User: A binder for this bacterial PqqD family protein has to cover a mixed surface, where strands, helices and loops present backbone groups, greasy side chains and charges close together. How does a 71-residue minibinder meet those demands?

Target sequence: MNRLESFFTKSEKIAWRLVEEDSVLLNLDTGYYYTLNEVGRFLWESLDGKKKLSAIHKEILDHYDVDPDTAKSDVLELIDNLLKEGLVEIHESPEEGLSSPAAP

Starting binder: QNHHGNEPFERIEIKDPEYLDLLAQALKNIAKYDASSSFKERRKLMEKILSAIDKMFAHLLIKIRELKAAQ

Predicted complex (target, then binder):
């Protein structure tokens, strides 16, 4: 499975605040805090379940003067860390498929 | 380029007992929120959960500023 062709959403049990230079994330399930630098914050804020990770990678190249292969490797490493800590969810489709709970 | 001193993602260790107490309170209220069927009770629990989370962030921010000011 190629994560660059996958879609990612923020997990519902995550609280976060912007601190001047960093985003601080709190995982309410585990109680751990995390910091993201500016590029990590850009990726985090771009996760909307509607863009492929490859599209986010291209946006990073447009905003920052970085080597494309290095940025790709860093994006993949970051998304793996976010997955391991339960901060994001992976999807194969850009839409959730559910508009609202059924009223049975 | 990727540098060691500016990592895009860092995990913060939490050892402060006051911090852990706030977290425990938030988790207990989340569990009560999940178990409740009362809209008014859920709203009050959510306010308590958010207040605890605000206090946790305030403690973290204060400590970060103190560390930066010292060295």
């Amino acid at each position: 499975m190629n994560r660059l062709e996958s879609f990612f959403t923020k997990s519902e049990k995550i609280a976060w605040r912007l601190v001047e230079e960093d985003s601080v994330l709190l995982n309410l399930d585990t109680g751990y805090y995390y910091t993201l630098n500016e590029v990590g914050r850009f990726l985090w804020e771009s996760l909307d379940g509607k863009k492929k990770l490859s599209a986010i990678h291209k946006e990073i190249l447009d905003h920052y003067d970085v080597d494309p292969d290095t940025a790709k490797s860093d994006v993949l490493e970051l998304i793996d860390n976010l997955l391991k800590e339960g901060l994001v969810e992976i999807h194969e489709s850009p839409e959730e498929g559910l508009s609202s709970p059924a009223a049975p | 380029q990727n540098h060691h001193g500016n990592e895009p993602f860092e995990r913060i260790e939490i050892k402060d007992p006051e911090y852990l107490d706030l977290l425990a309170q938030a988790l207990k209220n989340i569990a009560k929120y999940d178990a409740s069927s009362s809209f008014k009770e859920r709203r009050k629990l959510m306010e308590k959960i958010l207040s605890a989370i605000d206090k946790m962030f305030a403690h973290l921010l204060i400590k970060i500023r103190e560390l930066k000011a010292a060295q």

Expert: It pairs a strand with the target's Tyr33 and Thr35 and lays a helix across the target's Ala15, Arg17 and Leu26. Every structure and every effect on binding here is a computational prediction, not a measurement. Each round compares a replacement with the parent sequence, the best design so far.

User: Binder Phe57 rests against target Ala15, Trp16, Arg17, Val24 and Leu26. Arginine in place of Phe57 would impair recognition. True?

Expert: True, predicted recognition is severely impaired, and no reliable bound arrangement emerges. A positive charge probably suits neither this largely nonpolar patch nor the target's Arg17.

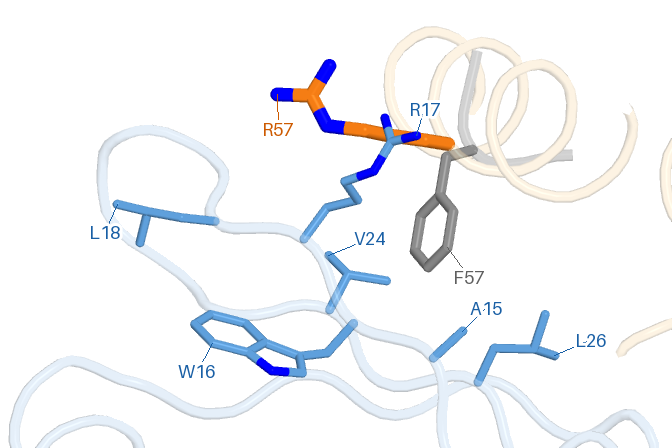
Arginine (orange) in place of Phe57 (gray), laid onto the earlier pose, with target Ala15, Trp16, Arg17, Val24 and Leu26 in blue. Dashes in these pictures mark polar contacts in a single prediction; only those that persist from model to model count as bonds in the text.

User: Binder Glu10 shares a backbone hydrogen bond with target Thr35. With threonine in place of Glu10, would binding remain the same?

Expert: Yes, it is predicted to stay about the same. Threonine keeps the bond, which needs no particular side chain. Ties are not carried forward, so Glu10 stays.

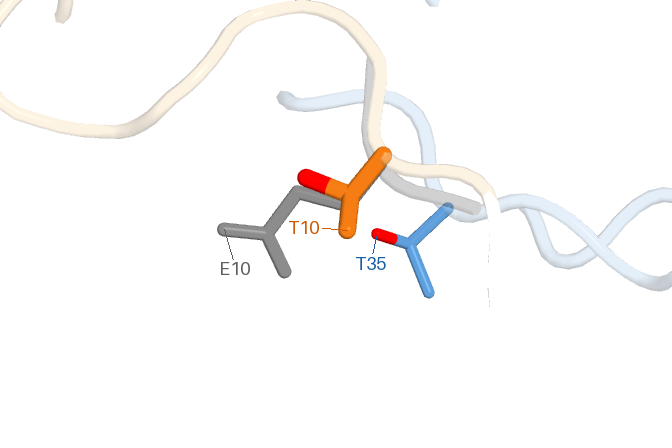
Threonine in place of Glu10, beside target Thr35.

User: Binder Glu7 only grazes target Asn37. Does glycine in place of Glu7 raise, lower or preserve binding?

Expert: It preserves predicted binding. Glycine is just as loosely in touch, suggesting that the glutamate side chain contributes little.

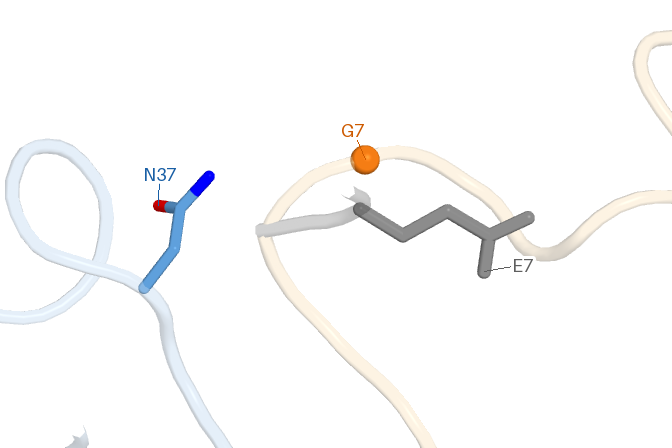
Glycine in place of Glu7, near target Asn37.

User: Ile53, in the binder's second helix, contacts target Ala15 and Leu28. What is the impact of valine in place of Ile53?

Expert: Computed binding strength decreases, and the binder cannot be placed with confidence. Valine is one carbon smaller and may fill this nonpolar spot less well.

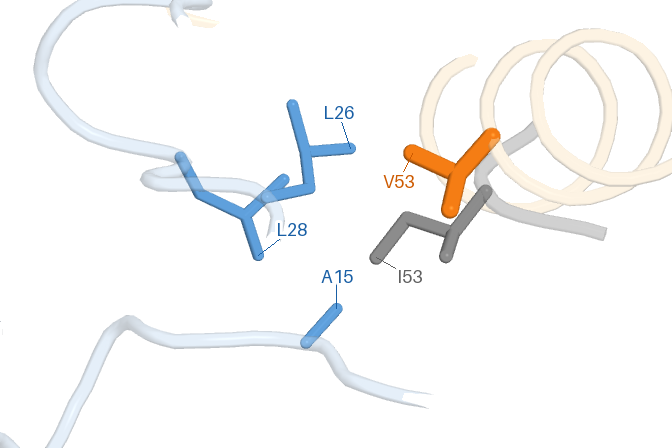
Valine in place of Ile53, with target Ala15, Leu26 and Leu28.

User: Tyr19, in the binder's first helix, leans on target Tyr33. Does leucine in place of Tyr19 gain or lose affinity?

Expert: It gains predicted affinity, and this variant becomes the parent sequence. Leu19 itself has no stable target contact, but binder Ile14 gains packing and a backbone hydrogen bond with target Gly31, and binder Ile64 reaches target Tyr33. Binder Ile53 leaves target Leu28. The smaller side chain may let its neighbours settle closer.

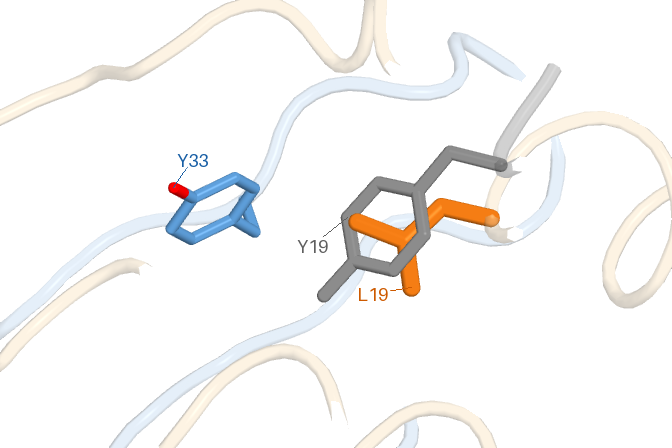
Leucine in place of Tyr19, with target Tyr33.

User: Binder Phe57 covers the patch around target Val24 and Leu26. Tyrosine in place of Phe57 would impair recognition. True?

Expert: True, modelled recognition falls sharply, leaving no dependable pose. Tyrosine adds only a hydroxyl, so the patch may lack room or a partner for a polar group.

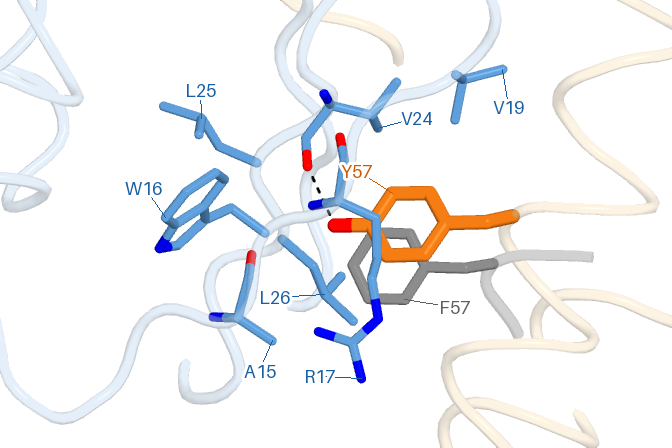
Tyrosine in place of Phe57, among target Ala15, Trp16, Arg17, Val24 and Leu26.

User: Phe9, on the binder's strand, nestles among target Tyr34, Leu36, Leu78, Asn81, Leu82, Glu85 and Leu87. With serine in place of Phe9, would binding remain the same?

Expert: No, it is predicted to decrease greatly. Serine touches only target Tyr34, and binder Glu10 loses its backbone bond to target Thr35. A small polar residue probably leaves this leucine-rich pocket unfilled and loosens the strand.

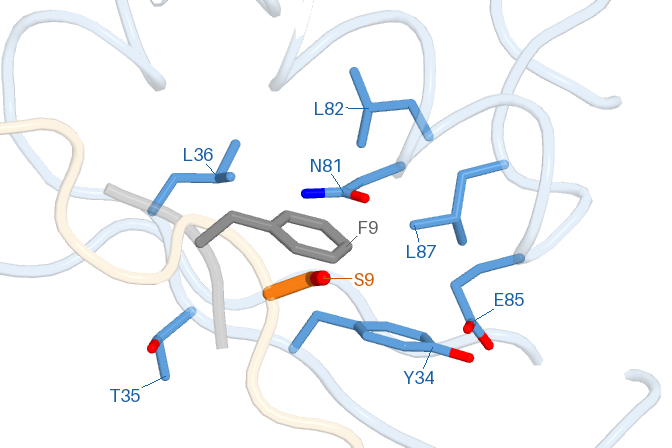
Serine in place of Phe9, with target Tyr34, Thr35, Leu36, Leu82 and Leu87.

User: At that same pocket, does lysine in place of Phe9 raise, lower or preserve binding?

Expert: It lowers predicted binding steeply. Lys9 packs against target Thr35 and takes over binder Glu10's backbone bond to it. Binder Asn6 and Pro8 now meet target Asp74 and Leu36, while binder Glu7 approaches the like-charged target Glu77. The strand seems to slip rather than bury a charge.

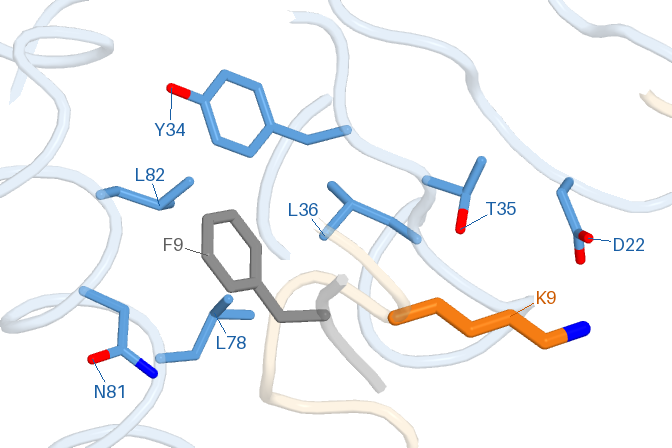
Lysine in place of Phe9, with target Tyr34, Thr35, Leu36 and Leu78.

User: Binder Ile12 lies against target Tyr33 and pairs with its backbone. What is the impact of phenylalanine in place of Ile12?

Expert: Computed binding strength increases greatly, and Phe12 joins Leu19 in the parent sequence. It keeps both interactions and also reaches target Thr35. The broad ring likely covers more of the target strand's face.

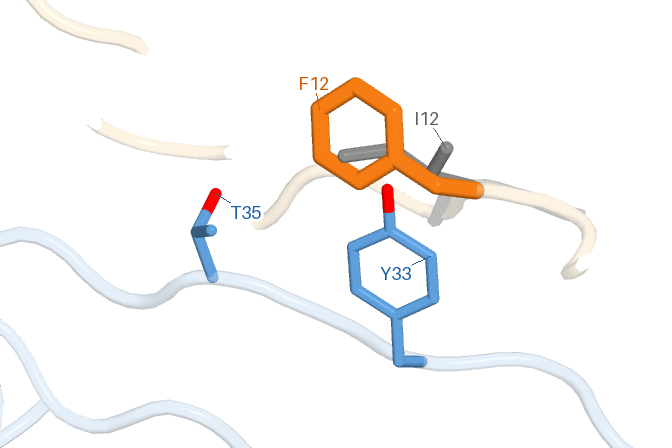
Phenylalanine in place of Ile12, with target Tyr33 and Thr35.

User: Binder Leu19 has no lasting target contact. With Phe12 present, does tyrosine in place of Leu19 gain or lose affinity?

Expert: It loses a great deal of predicted affinity. Tyr19 hydrogen bonds to the backbone of target Gly31, but binder Ile14 stops packing there, and binder Arg11 loses its hydrogen bond to target Tyr32. Binder Ile64 trades target Val24 for Val19, while binder Leu61 and Arg65 meet target Glu20. Both comparisons at this position suggest that tyrosine's bulk disturbs how the binder sits.

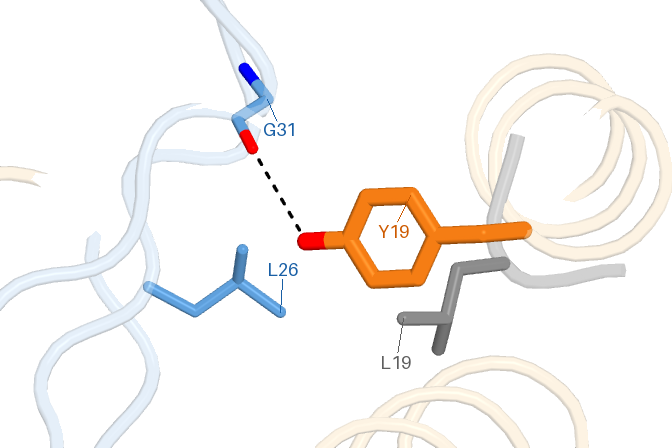
Tyrosine in place of Leu19, with target Leu26 and Gly31.

User: Binder Lys63 just brushes target Tyr33. Histidine in place of Lys63 would impair recognition. True?

Expert: True, recognition is expected to be impaired. Histidine's contact is equally faint. Binder Ile53 gains target Ala15, binder Ile64 loses target Thr35, and binder Arg11 loses its hydrogen bond to target Tyr32. These scattered shifts offer no clear explanation.

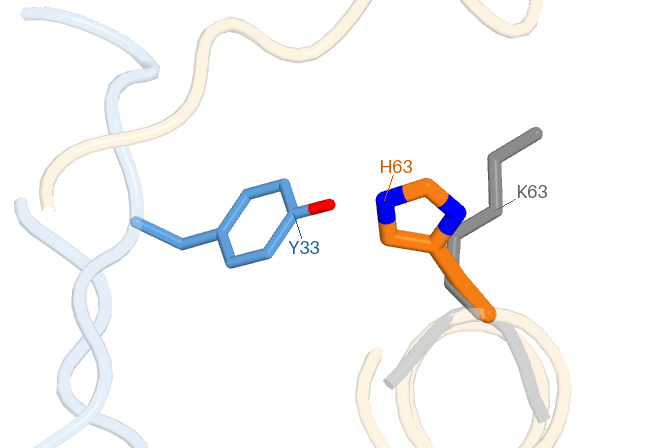
Histidine in place of Lys63, near target Tyr33.

User: Binder Arg11 lies against target Tyr32 and Tyr34, hydrogen bonds to the former and forms a salt bridge with target Glu85. With phenylalanine in place of Arg11, would binding remain the same?

Expert: No, predicted binding drops sharply. The ring still touches both tyrosines, but the polar interactions vanish and binder Phe12 loses target Thr35. Packing alone apparently cannot replace a side chain that also pairs with a negative charge.

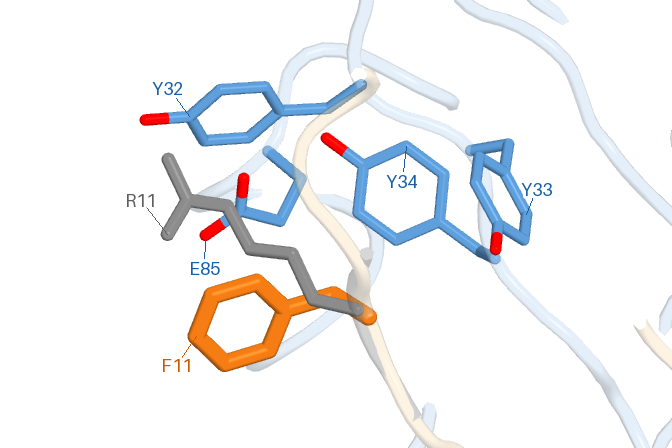
Phenylalanine in place of Arg11, with target Tyr32, Tyr33, Tyr34 and Glu85.

User: Binder Glu7 skims target Asn37. Does lysine in place of Glu7 raise, lower or preserve binding?

Expert: It preserves modelled binding, with the same marginal contact despite the reversed charge. Binder Arg11 loses its hydrogen bond to target Tyr32 here too, so that bond alone probably does not explain the earlier losses.

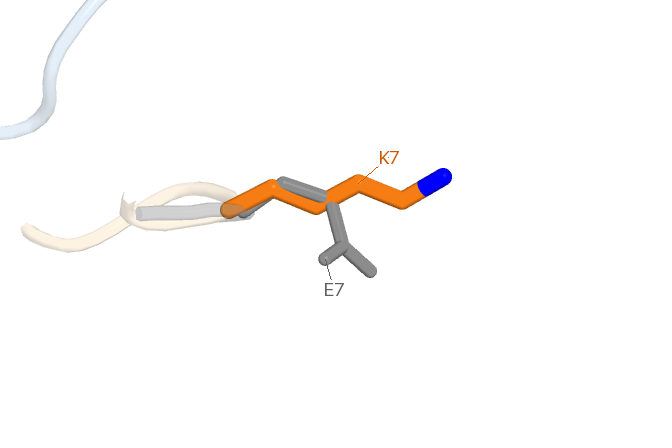
Lysine in place of Glu7, with no target residue close enough to draw.

User: Binder Phe12 spans target Tyr33 and Thr35. What is the impact of glutamate in place of Phe12?

Expert: Predicted binding strength decreases. Glutamate keeps the packing and backbone bond with target Tyr33 but, like isoleucine, misses Thr35. That supports the idea that the ring's reach matters.

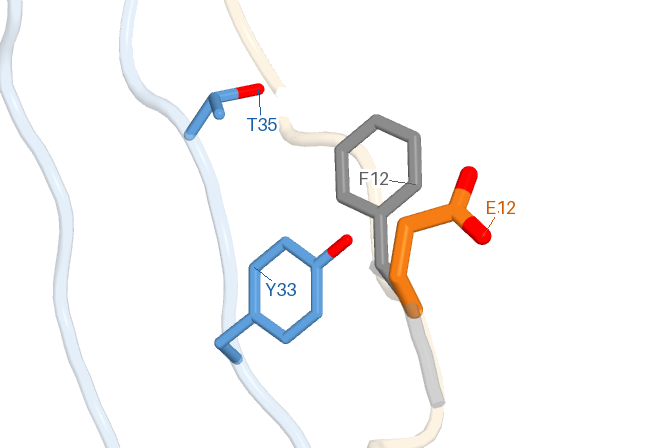
Glutamate in place of Phe12, with target Tyr33 and Thr35.

User: Asn2, near the binder's amino terminus, makes no consistent target contact. Does phenylalanine in place of Asn2 gain or lose affinity?

Expert: Neither; computed affinity is about unchanged, so Asn2 stays. Phe2 meets target Val39, Ile60 and Asp74, with a backbone hydrogen bond to the last, and binder Lys68 bonds to the backbone of target Glu21. Perhaps the cost of pinning a flexible tail offsets these contacts.

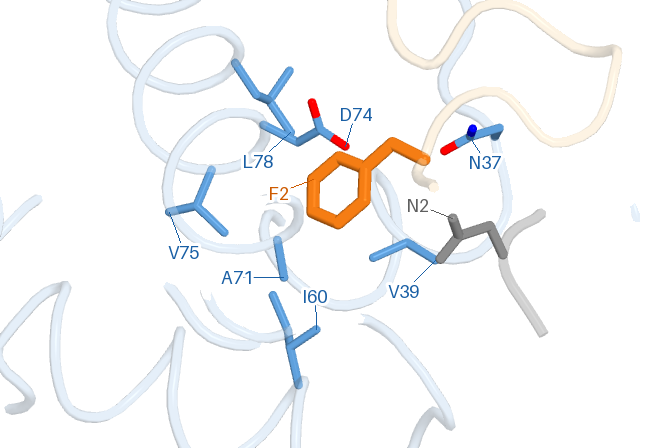
Phenylalanine in place of Asn2, with the old binder laid onto the new pose, near target Val39, Ile60 and Asp74.

User: Ala52, in the binder's second helix, has no regular target partner. Leucine in place of Ala52 would impair recognition. True?

Expert: Not true; predicted recognition stays steady. Leucine finds no partner either, so its extra bulk probably lies outside the interface.

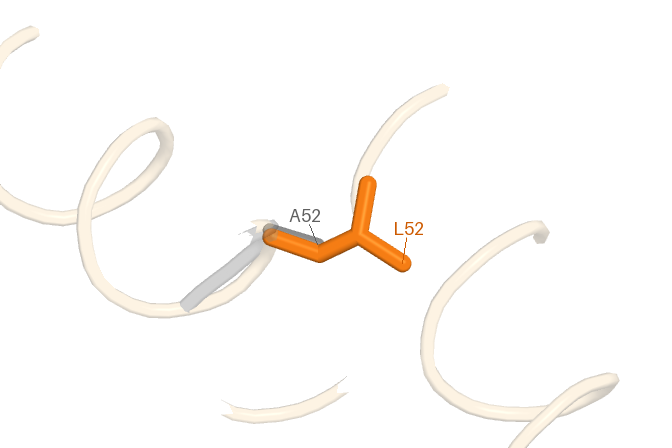
Leucine in place of Ala52, with no target residue near enough to show.

User: Binder Ile14 touches target Gly31 and Tyr33 and shares a backbone bond with that glycine. With valine in place of Ile14, would binding remain the same?

Expert: No, it is expected to decrease. Valine retains the same partners, so the contacts do not explain the loss, though a shorter side chain may fit less snugly.

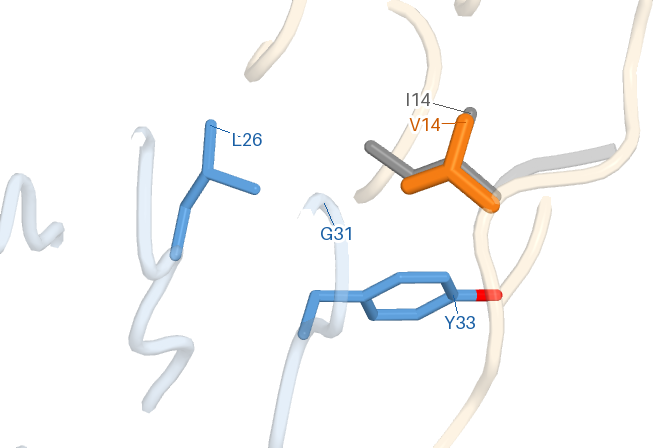
Valine in place of Ile14, with target Leu26, Gly31 and Tyr33.

User: Binder Glu7 sits at the fringe of target Asn37. Does proline in place of Glu7 raise, lower or preserve binding?

Expert: It preserves predicted binding, and the parent sequence stands. The contact remains slight. With glycine, lysine and proline all tolerated, neither charge nor flexibility seems important at this loop position.

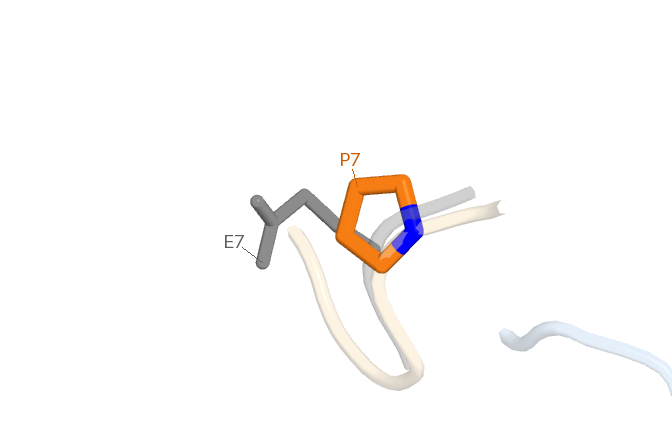
Proline in place of Glu7, with no target residue close enough to appear.

User: Which design is best overall, and what does this target want?

Expert: The best carries leucine in place of Tyr19 and phenylalanine in place of Ile12. It is predicted to bind far better than the start, with a confidently modelled interface.

Final binder: QNHHGNEPFERFEIKDPELLDLLAQALKNIAKYDASSSFKERRKLMEKILSAIDKMFAHLLIKIRELKAAQ

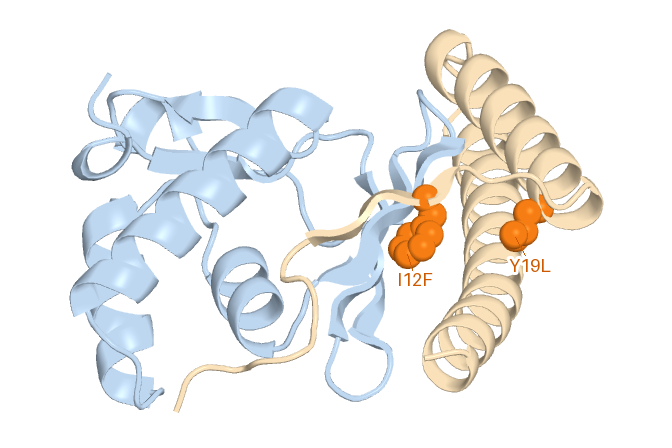
The whole final complex, with the target pale blue, the binder pale orange and the changed side chains, Leu19 and Phe12, as orange spheres.

The predictions favor a binder whose backbone pairs along the target from Gly31 to Asn37, supported by specific side chains. Binder Phe9 fills the pocket between the target's strand and helix, binder Arg11 supplies a long, positive side chain opposite target Glu85, and binder Phe12 spreads a ring over target Tyr33 and Thr35. On the binder's second helix, Phe57 covers the patch around target Val24 and Leu26.

They also favor isoleucine over valine at binder positions 14 and 53, leucine over tyrosine at 19 and, for unclear reasons, lysine over histidine at 63. Positions 2, 7, 10 and 52 tolerate the replacements tried without benefit. The changes to avoid most are a small polar or charged residue at 9, an uncharged ring at 11, tyrosine at 19, and a positive charge or even an added hydroxyl at 57.